The target is a phosphatase from Gammaproteobacteria, and the sequence used here may be just one domain of the protein.

Target sequence: MIRKFSIAITLAILCLSATACGNGGAVNSEAALASGTKNIANPTENIFTSGQPSREEFAALAELGVKHVVNLRPQPEQDWDEAAYVSSLGMQYHSIPVADANDITPANAEKLKQTLQSMGSEPALVHCASGNRVGALIALQHGLESGDVDAAIAEGKRWGLTRLEPVVRNALTK

The starting design is a helical minibinder of 79 residues: SEEEEAERQRKLRNHMEIMKFAFGSEELMKDPDMRELKERFEAFMEDFEKNSEGGEFSEEQQKEMERLWNEFANLLFRG

In silico complex, binder last:
Amino acid sequence: MIRKFSIAITLAILCLSATACGNGGAVNSEAALASGTKNIANPTENIFTSGQPSREEFAALAELGVKHVVNLRPQPEQDWDEAAYVSSLGMQYHSIPVADANDITPANAEKLKQTLQSMGSEPALVHCASGNRVGALIALQHGLESGDVDAAIAEGKRWGLTRLEPVVRNALTK
Amino acid sequence: SEEEEAERQRKLRNHMEIMKFAFGSEELMKDPDMRELKERFEAFMEDFEKNSEGGEFSEEQQKEMERLWNEFANLLFRG
């Protein structure tokens, strides 16, 4: 009893800790990046960025432990109910619509910041069509906080910023 | 109001300066639609330099700069 029972209890505790039911810790970045999701990147320990995932790619990310999806695409831009599907996979869905360049604003940058902060260390995917809008809002957030436009643009690029750089520079110029 | 007009002038100058900088980008110039927009922007700039007083946009120049900016931003957004 004592030694075998103690080993069994220890192994059960370690197994529970090791498995953690899969959703409380970091997602395996290599596996998420191998999912084939368009332009997927992993700029922080718990946050992935991408273009538009397929249904199958959402399912794969959910199985890997992603718990949140933040979508910057407005609903008219899409021909399906992503919110309903993402929720059916057990992930929480968040919408911050960015329909055109006029939506690259301090208010939307702050909203994305607050949304990501509310998730703590829980794994999240932030996406749009290509990832460009995600990078733009992140760049704007960093530039508003630091006042260092070039550093902010560089950080936005790590998150997917590409052609929207001049729009961000406009939003940071007073 | 004068405050609203001054703010509008400042925003238009900012758009103009950003576009001037961006049109020097070799990467953006790979897009033929962006090259066409650059040509239209340069024609606008030539007219602005000849016809503006005190570096301010006339009402017609304000409309044209906003049109150029909106097209520019849309091209960037689709990329």

The site combines helices and loops. It centres on the target's stretch from Arg163 to Asn170, together with Ala99 to Asn102 and Ser130 to Arg133, so charged, polar and hydrophobic groups all lie close together. All structures here are predictions, and every binding outcome is computed from them rather than measured.

At the start, the binder's Ile18 rests on the target's Asn170. Binder Asp31 forms a salt bridge with target Arg163, which also hydrogen-bonds to the backbone of binder Leu75. Next along the binder's fourth helix come Leu76 and Phe77, both against target Leu164. Each variant is compared with the parent sequence, meaning the best design up to that point.

## Variant 1: positions 10, 76 and 77

Predicted affinity following arginine 10 to tyrosine, leucine 76 to methionine and phenylalanine 77 to histidine turns out lower. In the parent, Arg10 has no steady contact, but Leu76 lies against the target's Arg163 and Leu164, and Phe77 covers its Val98 to Ala101, Arg133 and Leu164. The variant cannot be placed with confidence. Disturbing this hydrophobic pair is a plausible cause, though no replacement can be singled out, and none is kept.

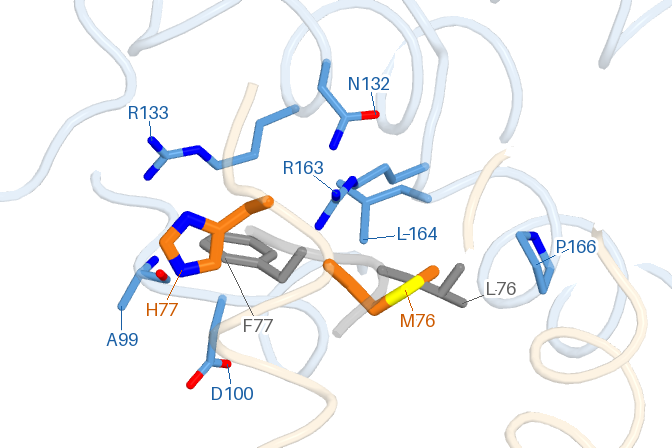
Phenylalanine 77 to histidine and leucine 76 to methionine near target Arg133, Arg163 and Leu164, with old side chains gray, new ones orange and target residues blue. In every panel, a dashed line is a polar contact in that particular model; the text goes by what most predictions agree on, which may be fewer bonds.

## Variant 2: position 36

As far as binding the target goes, glutamate 36 to lysine is predicted to be neutral. Neither side chain reaches the target consistently from this point on the binder's third helix, which probably explains why reversing the charge matters so little. The parent sequence stays.

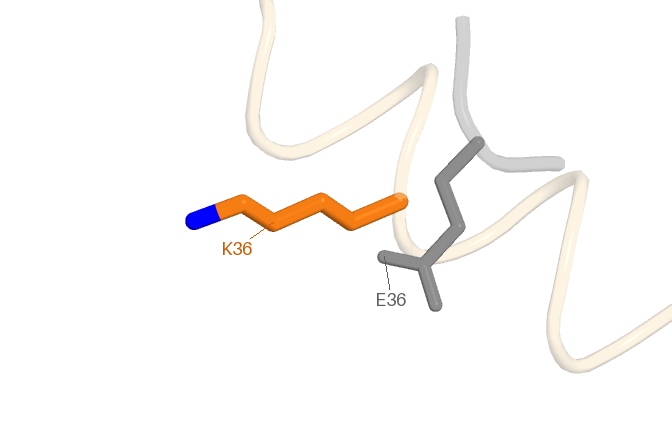
Glutamate 36 to lysine, with no target residue near enough to draw.

## Variant 3: position 7

If glutamate 7 is changed to leucine, predicted binding is comparable. The position is early in the binder's first helix and has no lasting contact before or after, so the added hydrophobic surface has nothing on the target to bury against. Glu7 is retained.

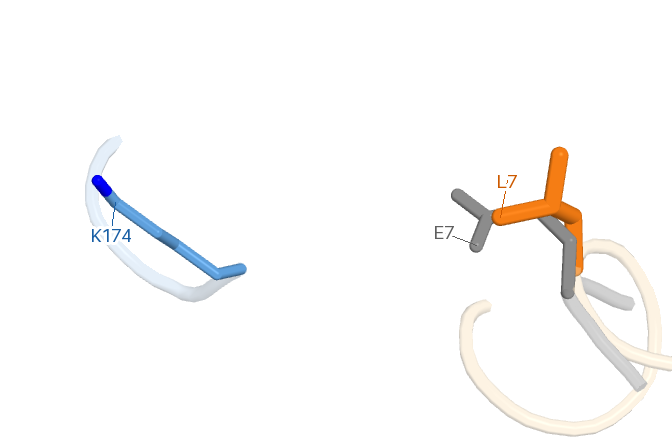
Glutamate 7 to leucine, shown with target Lys174.

## Variant 4: positions 76, 77 and 79

Modelled affinity following leucine 76 to tyrosine, phenylalanine 77 to lysine and glycine 79 to aspartate turns out far lower. No reliable pose emerges. The parent's terminal Gly79 only grazes the target's Ser130, whereas Leu76 and Phe77 both cover its Leu164. A bulkier ring and a positive charge may suit that hydrophobic spot poorly, especially with the target's Arg133 nearby. All three replacements are dropped.

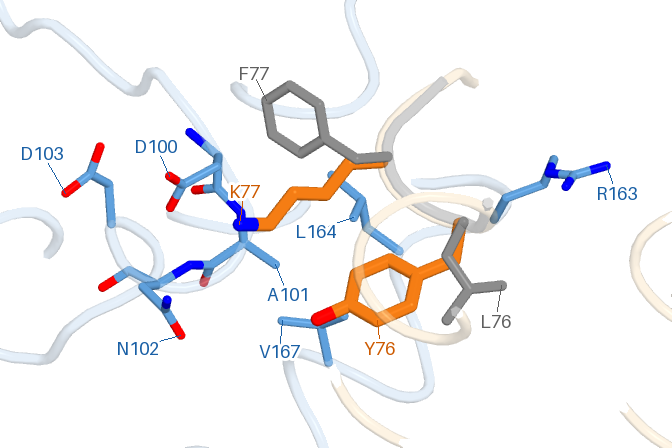
Phenylalanine 77 to lysine and leucine 76 to tyrosine, laid onto the parent's pose near target Asp100, Ala101, Arg163 and Leu164.

## Variant 5: positions 24, 36 and 79

For target binding, the combination of glycine 24 to lysine, glutamate 36 to lysine and glycine 79 to aspartate is computed to be neutral. Positions 24 and 36 stay clear of the target. Asp79 now lies against the target's Ser130 and hydrogen-bonds to it, but a bond at the chain's end, probably exposed to water, may be worth little. Its tolerance here points to positions 76 and 77 as the likelier trouble in variant 4. The parent is unchanged.

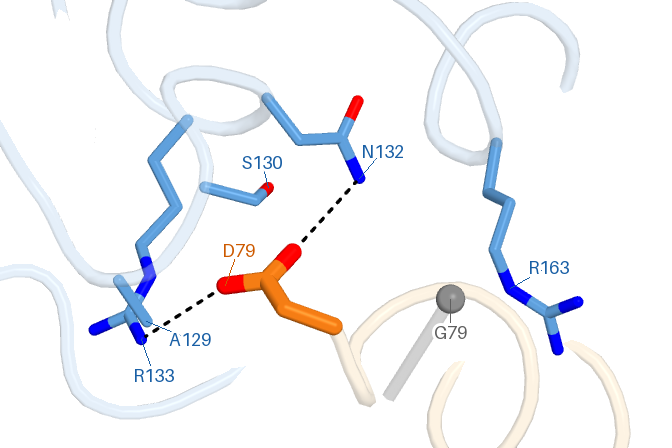
Glycine 79 to aspartate beside target Ser130, Asn132 and Arg133.

## Variant 6: positions 17, 21 and 24

If glutamate 17 to aspartate, phenylalanine 21 to leucine and glycine 24 to glutamate are made together, binding is predicted to be better. None of these first-helix positions had a steady contact. Now Asp17 forms a salt bridge with the target's Lys174 and Leu21 settles on its Asn170, while Glu24 remains free. The shorter acid and smaller hydrophobe may fit better against this end of the site, although the credit cannot be divided. This becomes the parent sequence.

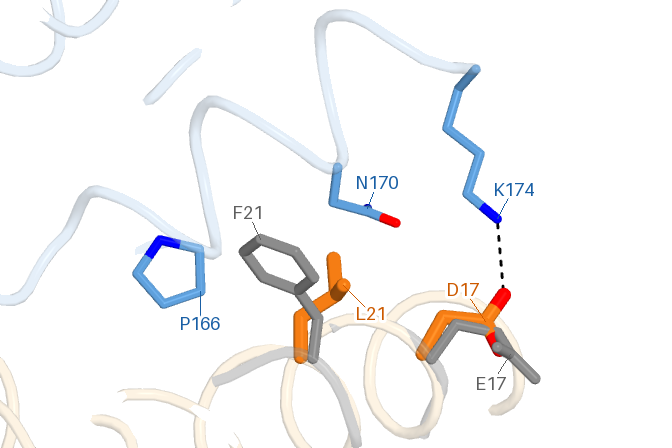
Phenylalanine 21 to leucine and glutamate 17 to aspartate near target Pro166, Asn170 and Lys174, with the old binder laid onto the new pose.

## Variant 7: position 69

Computed affinity following tryptophan 69 to phenylalanine turns out lower. Trp69 reaches from the binder's fourth helix to the target's Ala101, and Phe69 loses that contact. An alanine offers only a methyl side chain, so the larger ring seems necessary to span the gap. Trp69 stays.

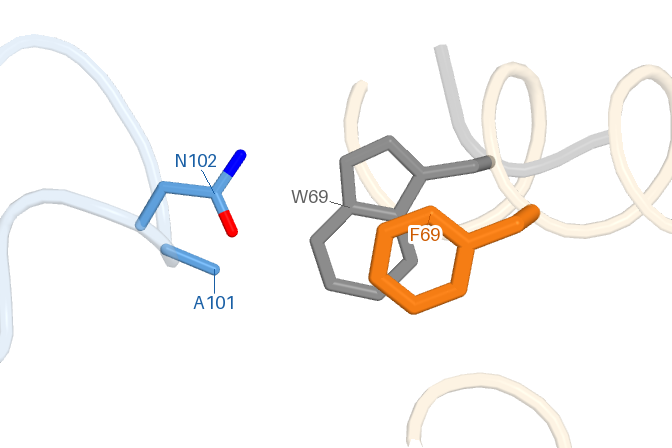
Tryptophan 69 to phenylalanine near target Ala101 and Asn102.

## Variant 8: positions 17, 75 and 77

Where binding is concerned, aspartate 17 to tyrosine with leucine 75 to arginine and phenylalanine 77 to glutamate is predicted to be strongly detrimental. The variant has no dependable pose. It gives up the acid paired with the target's Lys174, adds positive charge where the binder's backbone meets target Arg163, and puts a carboxylate in place of the ring against target Asp100, Arg133 and Leu164. Any of these could contribute, and none is carried forward.

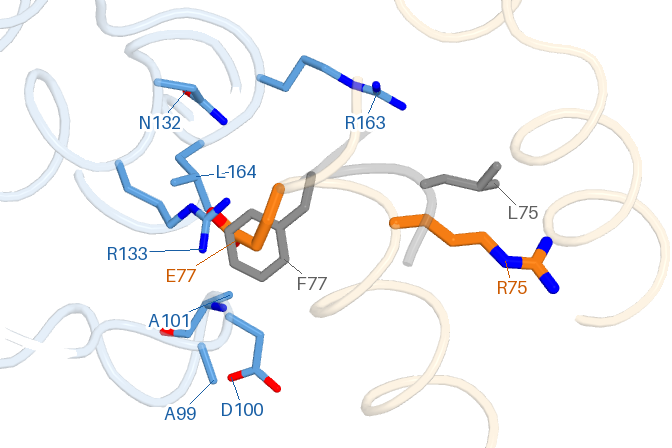
Phenylalanine 77 to glutamate and leucine 75 to arginine near target Asp100, Arg133, Arg163 and Leu164.

## Variant 9: positions 21, 34 and 76

With leucine 21 to valine, methionine 34 to alanine and leucine 76 to phenylalanine, binding is expected to be much poorer. In the parent, Leu21 rests on the target's Asn170, Met34 brushes its Arg163, and Leu76 meets its Arg163 and Leu164, with a backbone hydrogen bond to the arginine. The variant's placement is uncertain. All three replacements are hydrophobic, which suggests that size and shape also matter. The parent sequence stands.

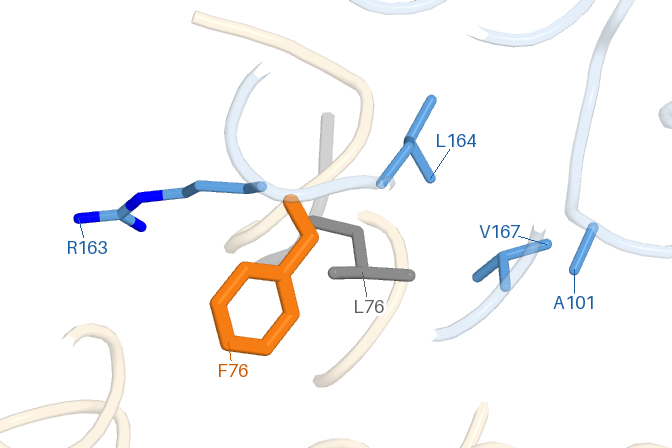
Leucine 76 to phenylalanine among target Ala101, Arg163, Leu164 and Val167.

## Variant 10: positions 14, 22 and 28

Predicted affinity following asparagine 14 to aspartate, alanine 22 to tyrosine and leucine 28 to glutamine turns out far lower. Asn14 hydrogen-bonded to the target's Asn170, which Asp14 scarcely reaches. Tyr22 still meets target Pro166, but Gln28 loses the leucine's contact with target Arg163.

The pose also shifts. Binder Phe77 picks up target Val98, while the first helix loses the His15 hydrogen bond to target Asn102, the Asp17 salt bridge to target Lys174 and the Ile18 contact with target Val167. A large ring at 22 could be levering the helix away, but that replacement is not tested alone. The variant is set aside.

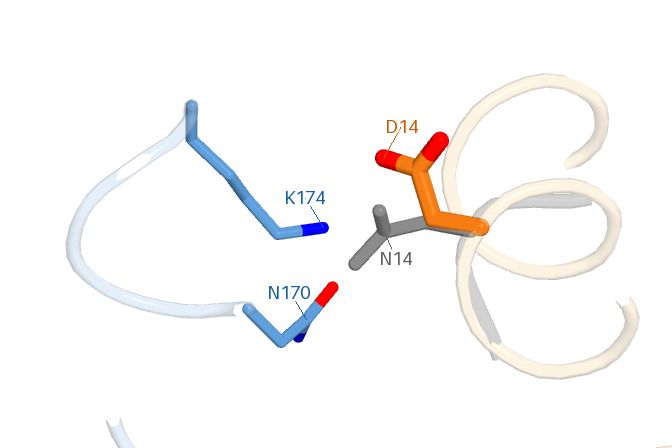
Asparagine 14 to aspartate near target Asn170 and Lys174, with the old binder laid onto the new pose.

## Variant 11: position 25

As far as binding goes, serine 25 to asparagine is predicted to be beneficial. In the loop after the binder's first helix, Ser25 had no steady contact, and Asn25 just reaches the target's Glu165. So light a touch hardly explains the gain, and an effect on the loop's shape is possible. Asn25 joins the parent sequence.

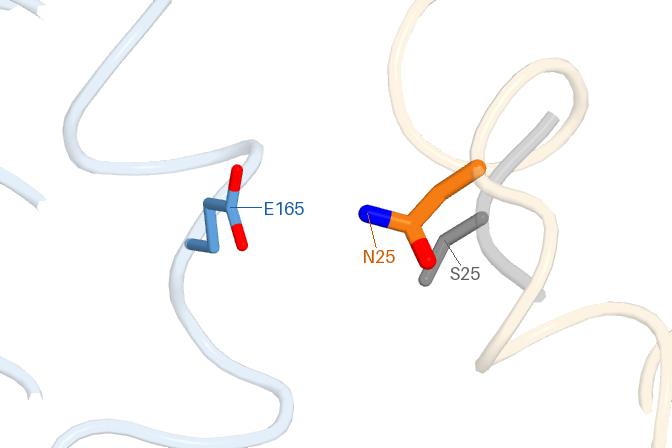
Serine 25 to asparagine beside target Glu165.

## Variant 12: position 77

If phenylalanine 77 is changed to arginine, the model points to poorer binding. Phe77 lies against the target's Ala99, Asp100, Arg133 and Leu164, whereas Arg77 holds no contact steadily. The charged group probably prefers water to this partly hydrophobic surface, and target Arg133 may repel it. The replacement is not kept.

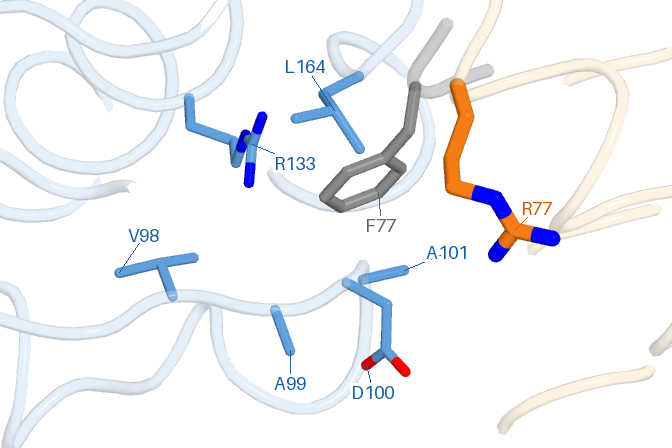
Phenylalanine 77 to arginine near target Ala99, Asp100, Arg133 and Leu164.

## Variant 13: position 77

Modelled affinity following phenylalanine 77 to methionine turns out higher. Of the ring's contacts, Met77 keeps only the one with the target's Arg133, so extra contact is not the explanation. A flexible, uncharged chain may fit along the arginine more easily. Since histidine, lysine, glutamate and arginine all appear here in variants with poorer predictions, the position seems to favor hydrophobicity without needing a ring. Met77 is carried forward.

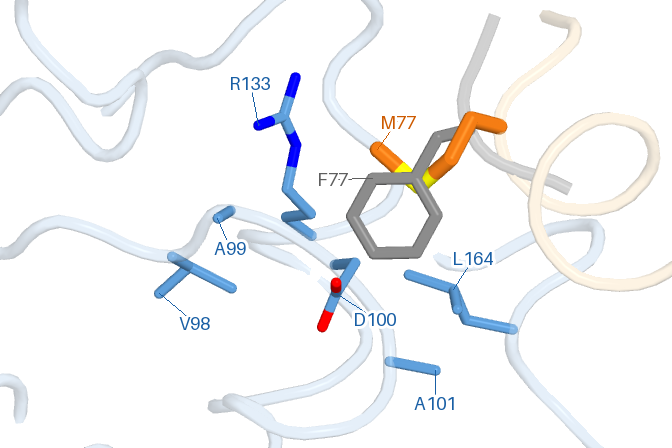
Phenylalanine 77 to methionine near target Asp100, Arg133 and Leu164.

## Variant 14: position 11

For binding to the target, lysine 11 to glutamate is computed to be neutral. Both side chains merely skim the target's Asn102 from the binder's first helix, and a glancing contact with an uncharged partner gives little reason to prefer either charge. Lys11 remains.

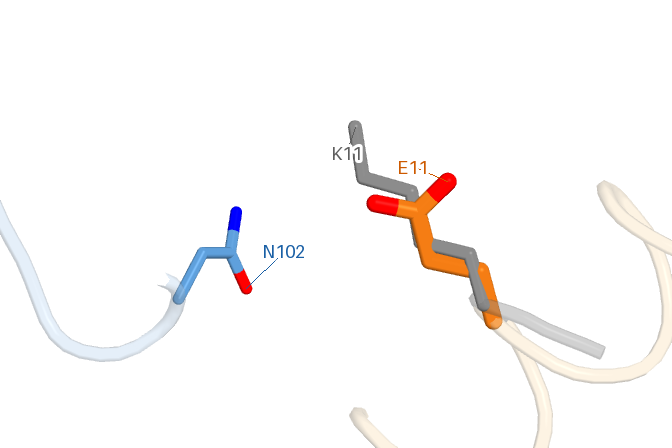
Lysine 11 to glutamate beside target Asn102.

## Variant 15: position 16

If methionine 16 is changed to tyrosine, binding is predicted to be poorer. Neither residue makes lasting contact with the target from this first-helix position, so the contacts do not account for the loss. The parent sequence keeps Met16.

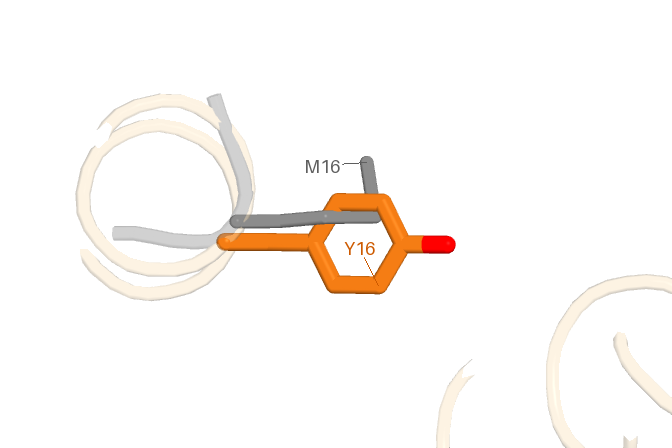
Methionine 16 to tyrosine, with no target residue close enough to show.

## Variant 16: position 28

Computed affinity following leucine 28 to isoleucine turns out far lower. From the binder's second helix, Leu28 touches both Arg163 and Pro166 of the target, but Ile28 keeps only the proline. Isoleucine branches closer to the backbone and apparently cannot reach the arginine in the same way. Gln28 lost this contact too in variant 10, which supports its importance. Leu28 is retained.

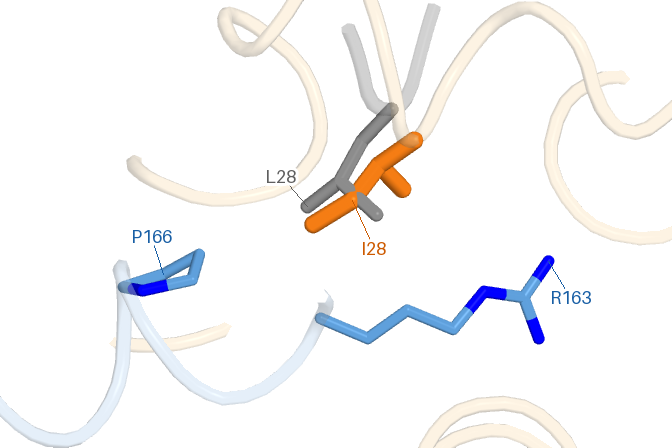
Leucine 28 to isoleucine beside target Arg163 and Pro166.

## Variant 17: positions 16, 27 and 74

As far as binding the target goes, methionine 16 to tyrosine with glutamate 27 to aspartate and asparagine 74 to proline is predicted to be beneficial. None of these positions touches the target steadily, before or after. Elsewhere, binder Leu21 gains contact with target Pro166, Met77 with target Leu164 and Arg78 with target Arg163, while binder Leu76 stops packing against that arginine.

Proline tends to interrupt a helix, so Pro74 may reposition the end of the binder's fourth helix. Tyr16 was unfavorable alone, which suggests that one or both of its companions offset it or change its effect. All three are carried forward.

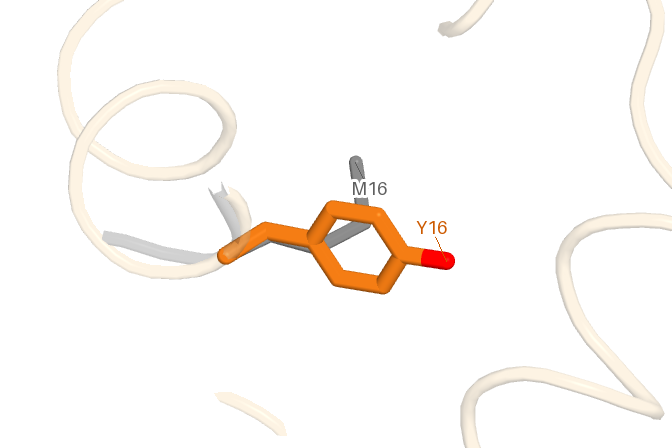
Methionine 16 to tyrosine, with no target residue within drawing range.

## The resulting design

Variant 17 is the best design overall, with far better predicted binding than the start and a confidently modelled interface. It carries Tyr16, Asp17, Leu21, Glu24, Asn25, Asp27, Pro74 and Met77.

Final sequence: SEEEEAERQRKLRNHYDIMKLAFENEDLMKDPDMRELKERFEAFMEDFEKNSEGGEFSEEQQKEMERLWNEFAPLLMRG

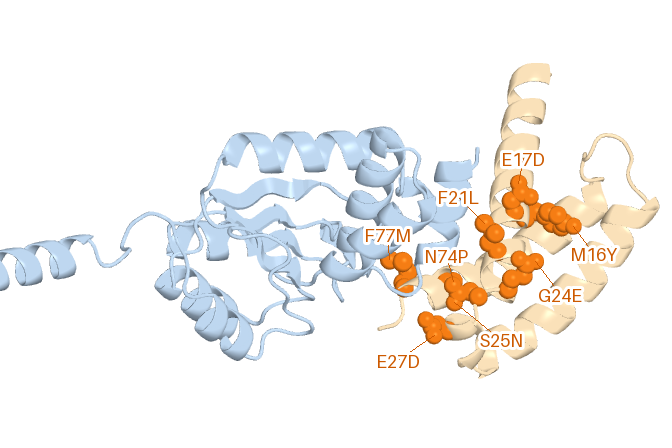
The whole final complex, with the target pale blue, the binder pale orange and side chains that differ from the start as orange spheres.

## What this target wants

The predictions favor a first helix that combines polar pairing with compact hydrophobic side chains. Binder Asn14 and His15 hydrogen-bond to target Asn170 and Asn102 respectively, and binder Asp17 pairs with target Lys174. The binder's Ile18, Leu21 and Ala22 together cover the target's Pro166, Val167, Arg169 and Asn170. These roles come from the modelled contacts, without single replacements to confirm them.

Target Arg163 is a hub, met by the binder's Leu28, the Asp31 salt bridge and the Leu75 backbone. Binder Arg78 also lies against it, although the like charges make that a doubtful feature to copy. On the fourth helix, the predictions favor tryptophan at 69 to reach target Ala101, leucine at 76 against target Leu164 with its backbone bonded to target Asn132, and methionine at 77 against target Asp100, Arg133 and Leu164.

They disfavor isoleucine at 28, a smaller ring at 69, charge at 77 and, on evidence from combined replacements only, aromatic residues at 76. The replacements tried at binder positions 7, 11, 36 and 79 offer no predicted gain. Positions with little or no contact can still matter, however, as Asn25 and the combination of Tyr16, Asp27 and Pro74 show, so each is best judged in the sequence that will carry it.